Researcher: A methionine lies among helical isoleucine, proline and phenylalanine side chains at this site on Csm2, a type III-A CRISPR-associated protein. We start from a 64-residue minibinder.

Target: MITKIGFNAVEVQNAAAEYEKVELPKEYRELMDGISRIMSPFVDMSDMAIRGFIFRAIIEWQKRKNKKVAIVLDLSPQERQQMMKQGLDILQEMLAKILKTPSDKQKLQKAVDMAYSAYLHKLMPKKS

Starting binder: SEEEREELKELLRELFDEYPFLREMAKEDPDKVAKYAKAVYEFLGIDQYTFDEIKEAILEVVAE

Here is the predicted structure of the unmutated complex.
Amino acid sequence: MITKIGFNAVEVQNAAAEYEKVELPKEYRELMDGISRIMSPFVDMSDMAIRGFIFRAIIEWQKRKNKKVAIVLDLSPQERQQMMKQGLDILQEMLAKILKTPSDKQKLQKAVDMAYSAYLHKLMPKKS
Amino acid sequence: SEEEREELKELLRELFDEYPFLREMAKEDPDKVAKYAKAVYEFLGIDQYTFDEIKEAILEVVAE
């Protein structure tokens, strides 16, 4: 996979613009920044746009689970892992809808799976 | 140092074992794989390797 996965340019620009206005706790900003950098080599959009779509996915996840929770502030470790899995599944769903090339859906799924795998490795205890 | 380089190569072997398609990608576009690897390692708190060090180690591992 040499060429980055292409997406609708208007939708990419809109997501980036929305994220510029977002304020998040430091822990979540760092998590989103890490995920966006992992995906960046494979998708044809800016880090800001990737973060914008991740943010939309978190909001959609929150709507599907519980409208009373203001962005994932008190999740247990198990709930946070579930949010990450389900949120990345929602991210894939959202990005798949705006692919320039529908057959790139499989490549998109690989990129999302690799981001989730990196998150799982981050949860592992360090050897001392 | 050579010890650090061997540690990096072992990390890369583990990464390629998990995602074998990255080996083939590295032969065609090593810069892309190096960017990905650097992002993953930094995300995991492993930030002592430069992009160039990672790229050189990738090329050595895929040549094996």

How do they meet?

Modeller: All structures and binding changes here are computed, with nothing measured in a lab. That methionine, target Met114, touches binder Tyr19, Phe21 and Tyr36. The binder's third helix runs along target Ile38, setting Phe43 between target helices.

Researcher: Which way do the binder mutations Tyr19 to Val, Ala39 to Met and Phe43 to Met shift affinity?

Modeller: Sharply downward, by prediction, with no reliable pose. Phe43 originally touches target Leu31, Gly34, Ile35, Ile38, Ala118, Tyr119 and Lys122. Methionine may fill that hollow poorly, though any of the mutations could be responsible.

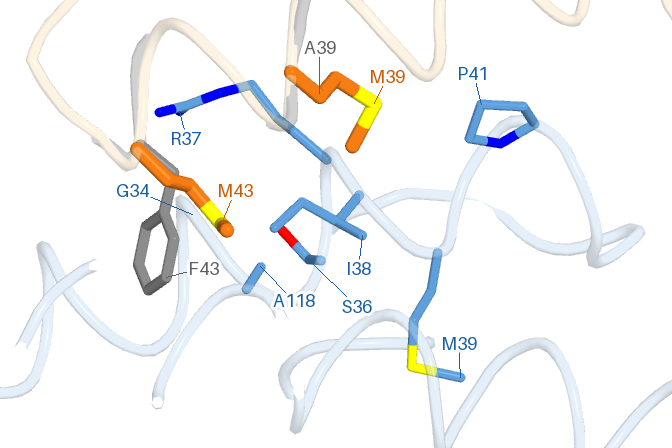
Phe43 to Met and Ala39 to Met, overlaid on the earlier pose near target Gly34, Arg37 and Ile38, with old side chains gray, new ones orange and target residues blue. Throughout, dashed lines are the polar contacts of just the one model drawn; only those that persist from model to model count as bonds in the text.

Researcher: Do Tyr19 to Phe, Asp29 to Asn and Tyr36 to Ile cost us binding?

Modeller: No, predicted binding holds about level. Phe19 loses the hydrogen bond to target Ser117 but rests against it and Met114. Ile36 trades target Ile38 for Pro41, and Asn29 makes no lasting contact. A tie leaves the starting design as the incumbent, our best so far.

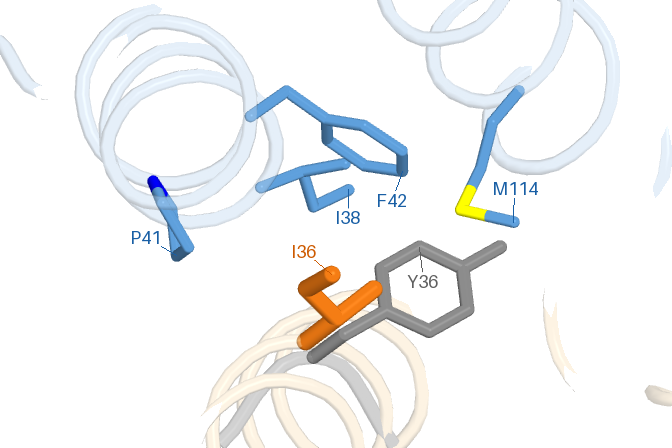
Tyr36 to Ile beside target Ile38, Pro41, Phe42 and Met114.

Researcher: Do Glu18 to Val, Glu28 to Phe and Val40 to Ile hurt binding?

Modeller: Yes, badly, in the prediction, and no dependable pose emerges. Valine cannot make Glu18's hydrogen bond to target Ser117, and isoleucine might crowd target Ile38, but the causes cannot be separated.

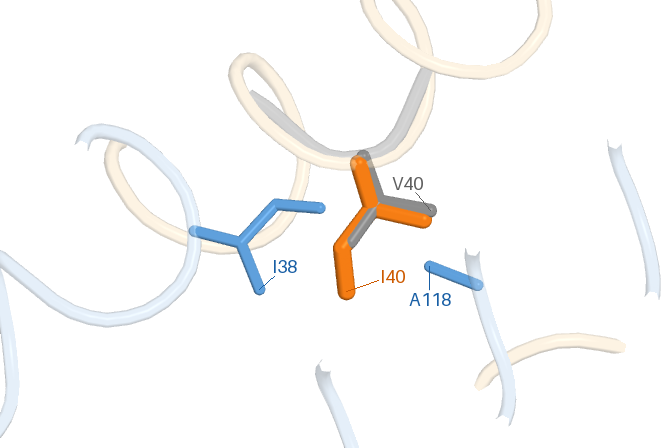
Val40 to Ile, overlaid on the earlier pose near target Ile38 and Ala118.

Researcher: True or false: Lys35 to Arg with Tyr36 to Trp would outperform the incumbent.

Modeller: False, it is expected to fall far short. Lys35 only grazes target Pro41, while Tyr36 lies against target Ile38, Phe42 and Met114. The candidate's placement is uncertain, so contacts cannot explain the drop.

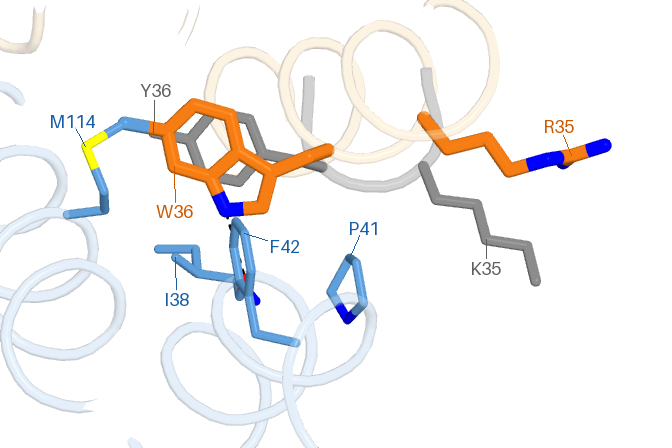
Tyr36 to Trp and Lys35 to Arg near target Ile38, Pro41, Phe42 and Met114.

Researcher: Is the candidate with Glu18 to Leu and Glu28 to Tyr a weaker or stronger partner?

Modeller: Much weaker, as modelled, without a settled pose. Glu18 bonds to target Ser117, whereas Glu28 merely brushes target Ile2. Both mutations remove negative charge, and either could matter.

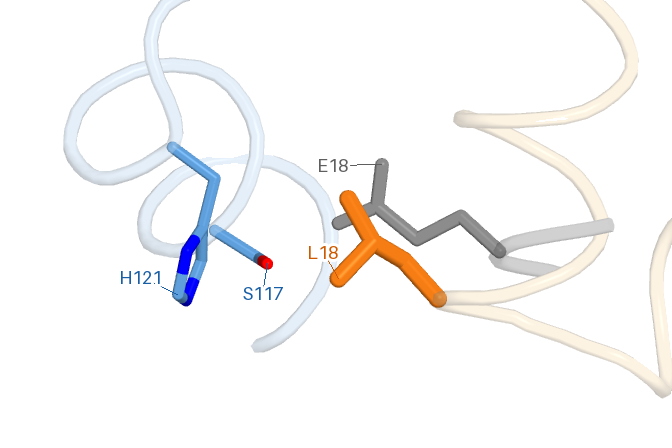
Glu18 to Leu beside target Ser117 and His121.

Researcher: Predict where Phe21 to Met and Lys32 to Arg move affinity.

Modeller: Downward; affinity likely drops. Met21 keeps target Lys110 but loses Met114. Arg32 retains the hydrogen bond to target Ile2's backbone and swaps target Phe42 for Thr3. Losing the ring's cover over Met114 is a plausible cause.

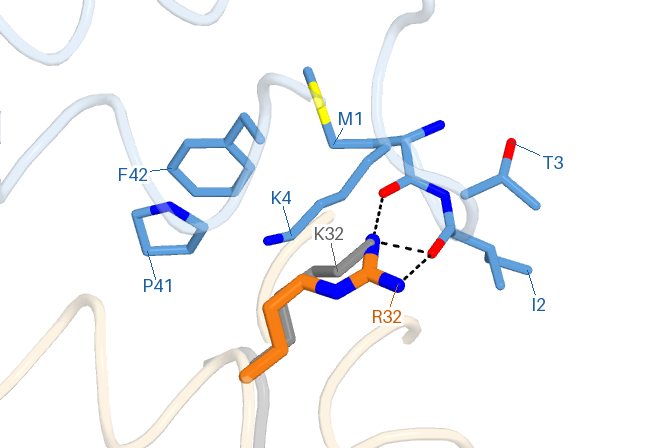
Lys32 to Arg among target Ile2, Thr3, Pro41 and Phe42.

Researcher: Is there a binding cost to Val40 to Ile, Glu42 to Asp and Phe43 to Trp?

Modeller: Yes, a large predicted loss, with no trustworthy pose. Tryptophan may be too big for Phe43's hollow, though Ile40 also adds bulk beside target Ile38. Binder Glu42 hardly reaches target Arg37 to begin with.

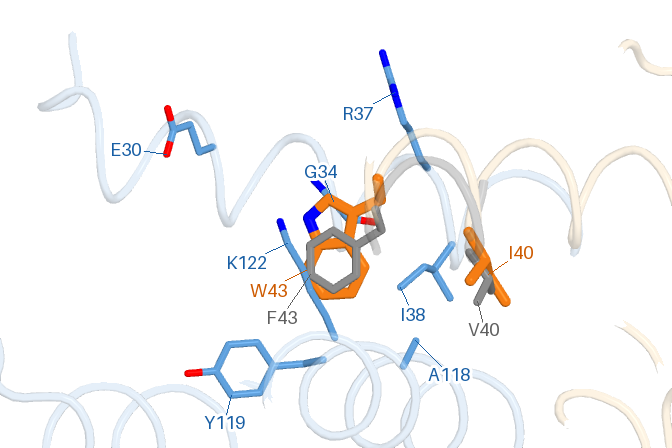
Phe43 to Trp and Val40 to Ile near target Gly34, Ile38, Ala118 and Lys122.

Researcher: Do Tyr19 to Glu, Lys32 to Thr and Tyr36 to Trp harm binding?

Modeller: No, computed binding is essentially unchanged. Glu19 gives up target Met114 and Ser117 for a salt bridge with Lys110. Thr32 loses the backbone bond, keeping only target Phe42. Trp36 preserves tyrosine's contacts, so tryptophan can fit here. The incumbent stays.

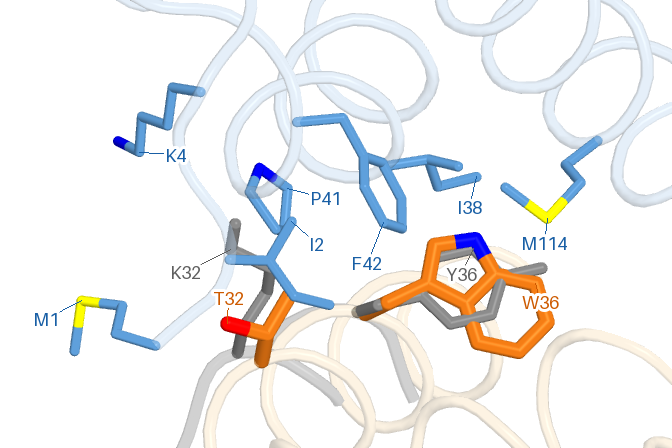
Tyr36 to Trp and Lys32 to Thr near target Ile2, Ile38, Phe42 and Met114.

Researcher: True or false: Tyr19 to Val, Phe21 to Met and Ala39 to Leu would beat the incumbent.

Modeller: False, the prediction is far worse and the pose unresolved. Two rings leave target Met114, while leucine adds bulk where alanine sits close against target Arg37 and Ile38. Either effect might spoil the fit.

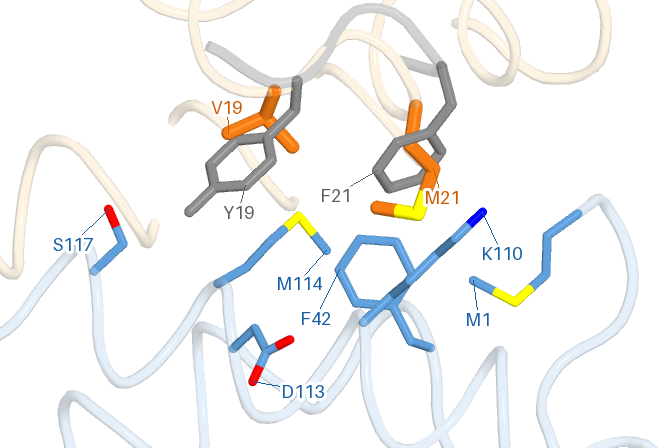
Phe21 to Met and Tyr19 to Val, overlaid on the earlier pose near target Lys110, Met114 and Ser117.

Researcher: Do Lys32 to Arg and Leu44 to Ile make a weaker or stronger partner?

Modeller: Stronger, the modelling suggests, and this becomes the incumbent. Arg32 hydrogen-bonds to the backbone of target Met1, Ile2 and Pro41, as suits a guanidinium group with several donors. Ile44 keeps leucine's contacts with target His121 and Lys122, and binder Leu22 gains target Phe42 and Met114. Arg32 also appeared in a losing candidate, so it cannot take sole credit.

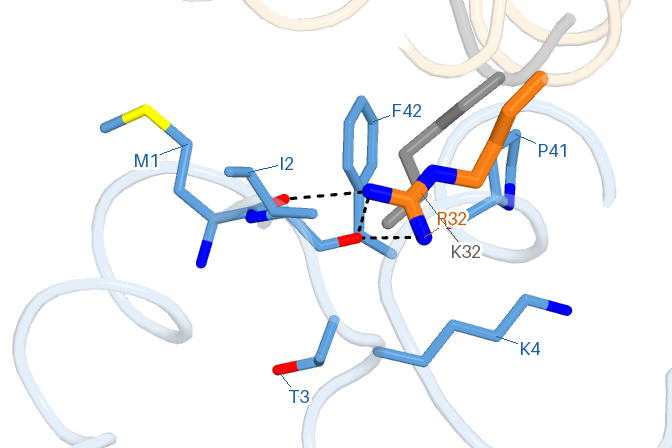
Lys32 to Arg beside target Met1, Ile2 and Pro41.

Researcher: Which way does affinity go with Arg32 to His, Lys35 to Phe and Glu42 to Ile?

Modeller: Steeply down, by prediction, with no credible pose. Histidine probably cannot span arginine's backbone partners, and isoleucine cannot form the salt bridge that Glu42 makes with target Arg37 in this incumbent.

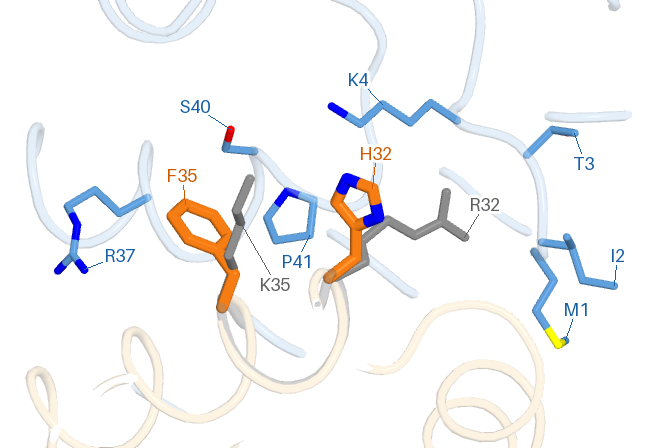
Arg32 to His and Lys35 to Phe, overlaid on the earlier pose near target Met1, Ile2 and Pro41.

Researcher: Do Met25 to Ala, Ile44 to Tyr and Gly45 to Tyr cost anything?

Modeller: Yes, much of the predicted binding, and the pose becomes doubtful. Alanine shortens a side chain that touches target Met1 and Phe42, while the tyrosines may crowd the helix end near target His121 and Lys122.

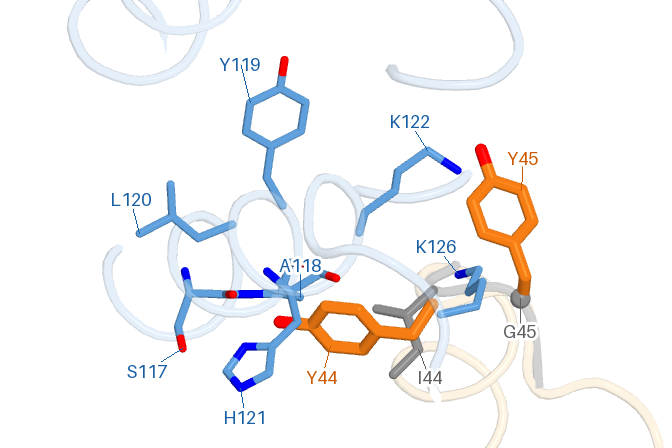
Ile44 to Tyr and Gly45 to Tyr, overlaid on the earlier pose near target His121, Lys122 and Lys126.

Researcher: Does binding suffer from Tyr19 to Ile, Tyr36 to Ile and Val40 to Met?

Modeller: Yes, heavily, as computed, leaving no firm pose. Ile36 was tolerated earlier, so suspicion falls more on a branched residue in the loop by target Met114, or on extra length against target Ile38.

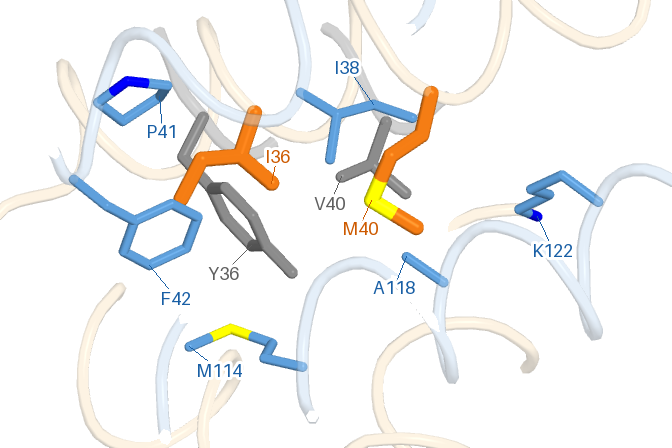
Tyr36 to Ile and Val40 to Met near target Ile38, Phe42, Met114 and Ala118.

Researcher: True or false: Glu7 to Lys, Leu15 to Gln and Tyr19 to Phe would outperform the incumbent.

Modeller: True, it is predicted to bind better and becomes the incumbent. Phe19 forgoes the hydrogen bond and lies against target Asp113, Met114 and Ser117, while binder Val40 gains target Ala118. The hydroxyl seems dispensable. Positions 7 and 15 make no persistent target contact before or after, but could contribute indirectly.

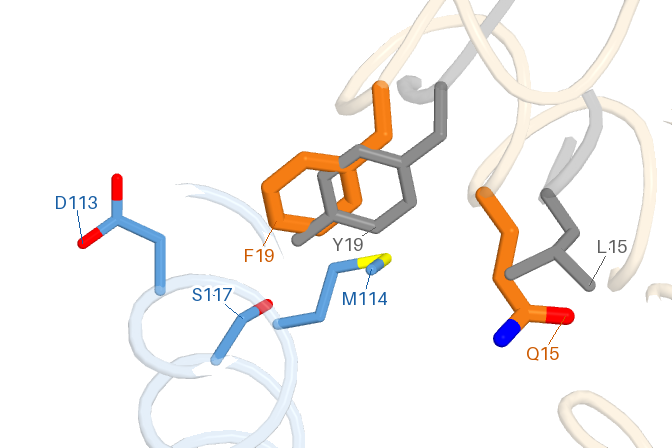
Tyr19 to Phe and Leu15 to Gln, with target Asp113, Met114 and Ser117.

Researcher: Weaker or stronger with Glu18 to Gln, Tyr36 to Gln and Glu42 to Met?

Modeller: Far weaker, it appears from the prediction, and not reliably placed. Polar glutamine probably suits the greasy patch of target Ile38, Phe42 and Met114 poorly, though two negative charges also disappear.

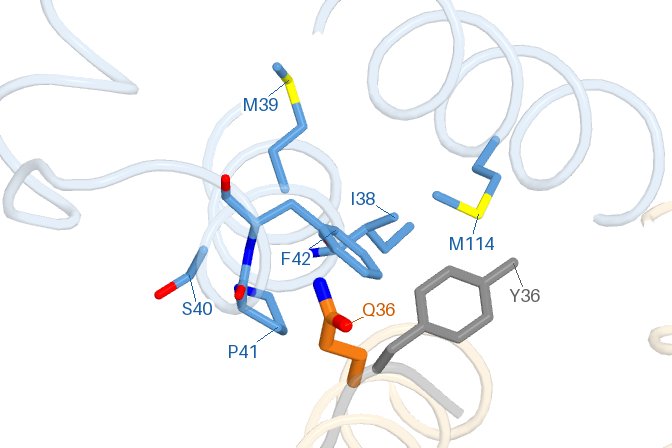
Tyr36 to Gln, overlaid on the earlier pose near target Ile38, Phe42 and Met114.

Researcher: Predict the affinity shift for Glu28 to Lys, Arg32 to Ala and Phe43 to Val.

Modeller: Downward, and likely by a lot. Val43 keeps target Gly34, Ile38 and Lys122 but loses Leu31, Ile35, Ala118 and Tyr119, suggesting an underfilled hollow. Ala32 touches target Ile2 but loses arginine's hydrogen bonds. Lys28 gains a backbone bond to target Met1, apparently too little to compensate.

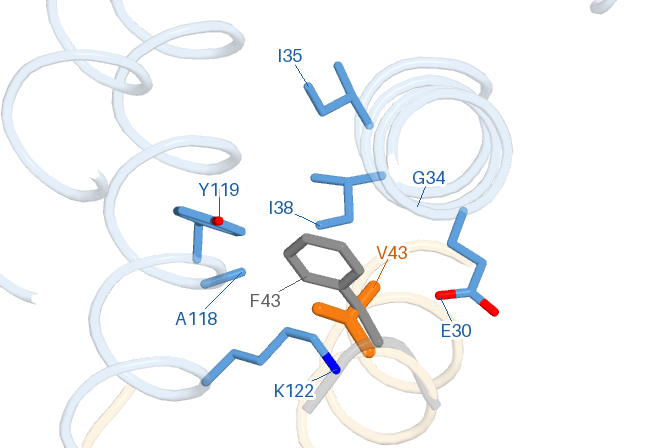
Phe43 to Val among target Gly34, Ile35, Ile38, Ala118 and Lys122.

Researcher: Do Glu18 to Leu and Lys35 to Leu cost any binding?

Modeller: No, expected binding stays about the same, and the incumbent remains. The leucines only skim target Ser117 and Pro41, where the old residues made firmer contact. Glu18's hydrogen bond therefore looks optional, at least in this background.

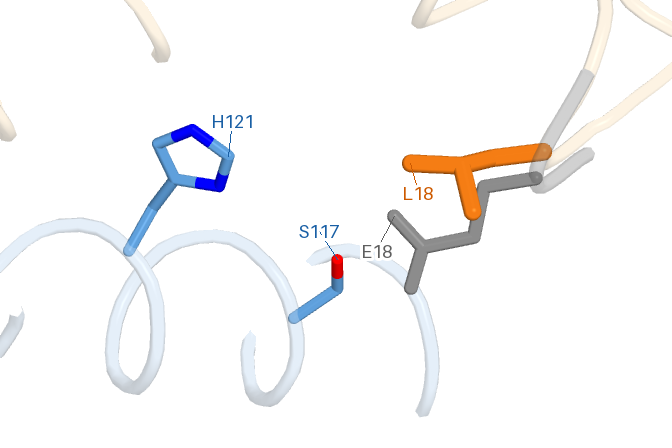
Glu18 to Leu near target Ser117 and His121.

Researcher: Which design is best overall?

Modeller: The one carrying Glu7 to Lys, Leu15 to Gln, Tyr19 to Phe, Lys32 to Arg and Leu44 to Ile. It is predicted to bind far better than the start, with a confidently modelled interface.

Final binder: SEEEREKLKELLREQFDEFPFLREMAKEDPDRVAKYAKAVYEFIGIDQYTFDEIKEAILEVVAE

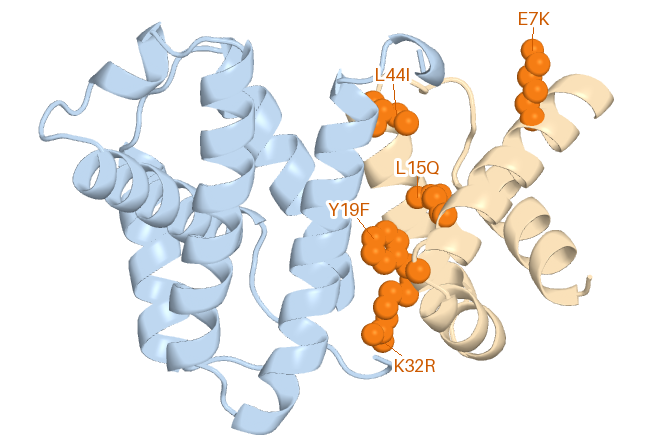
The final complex, with the target pale blue, the binder pale orange and side chains that differ from the start as orange spheres.

Researcher: What does this target want from a binder?

Modeller: The predictions favor Phe43 filling the hollow between target helices, Phe19 and Phe21 covering target Met114, and a sizeable hydrophobic residue at 36, supported by Leu22 and Met25 against target Phe42. They favor Arg32 bonding to the target's N-terminal backbone, small Ala39 and Val40 against target Ile38, and an aliphatic residue at 44.

They disfavor candidates that replace Phe43 or Phe21, enlarge 39 or 40, or put valine or isoleucine at 19 or glutamine at 36. Every mutation came with others, so these preferences remain inferences.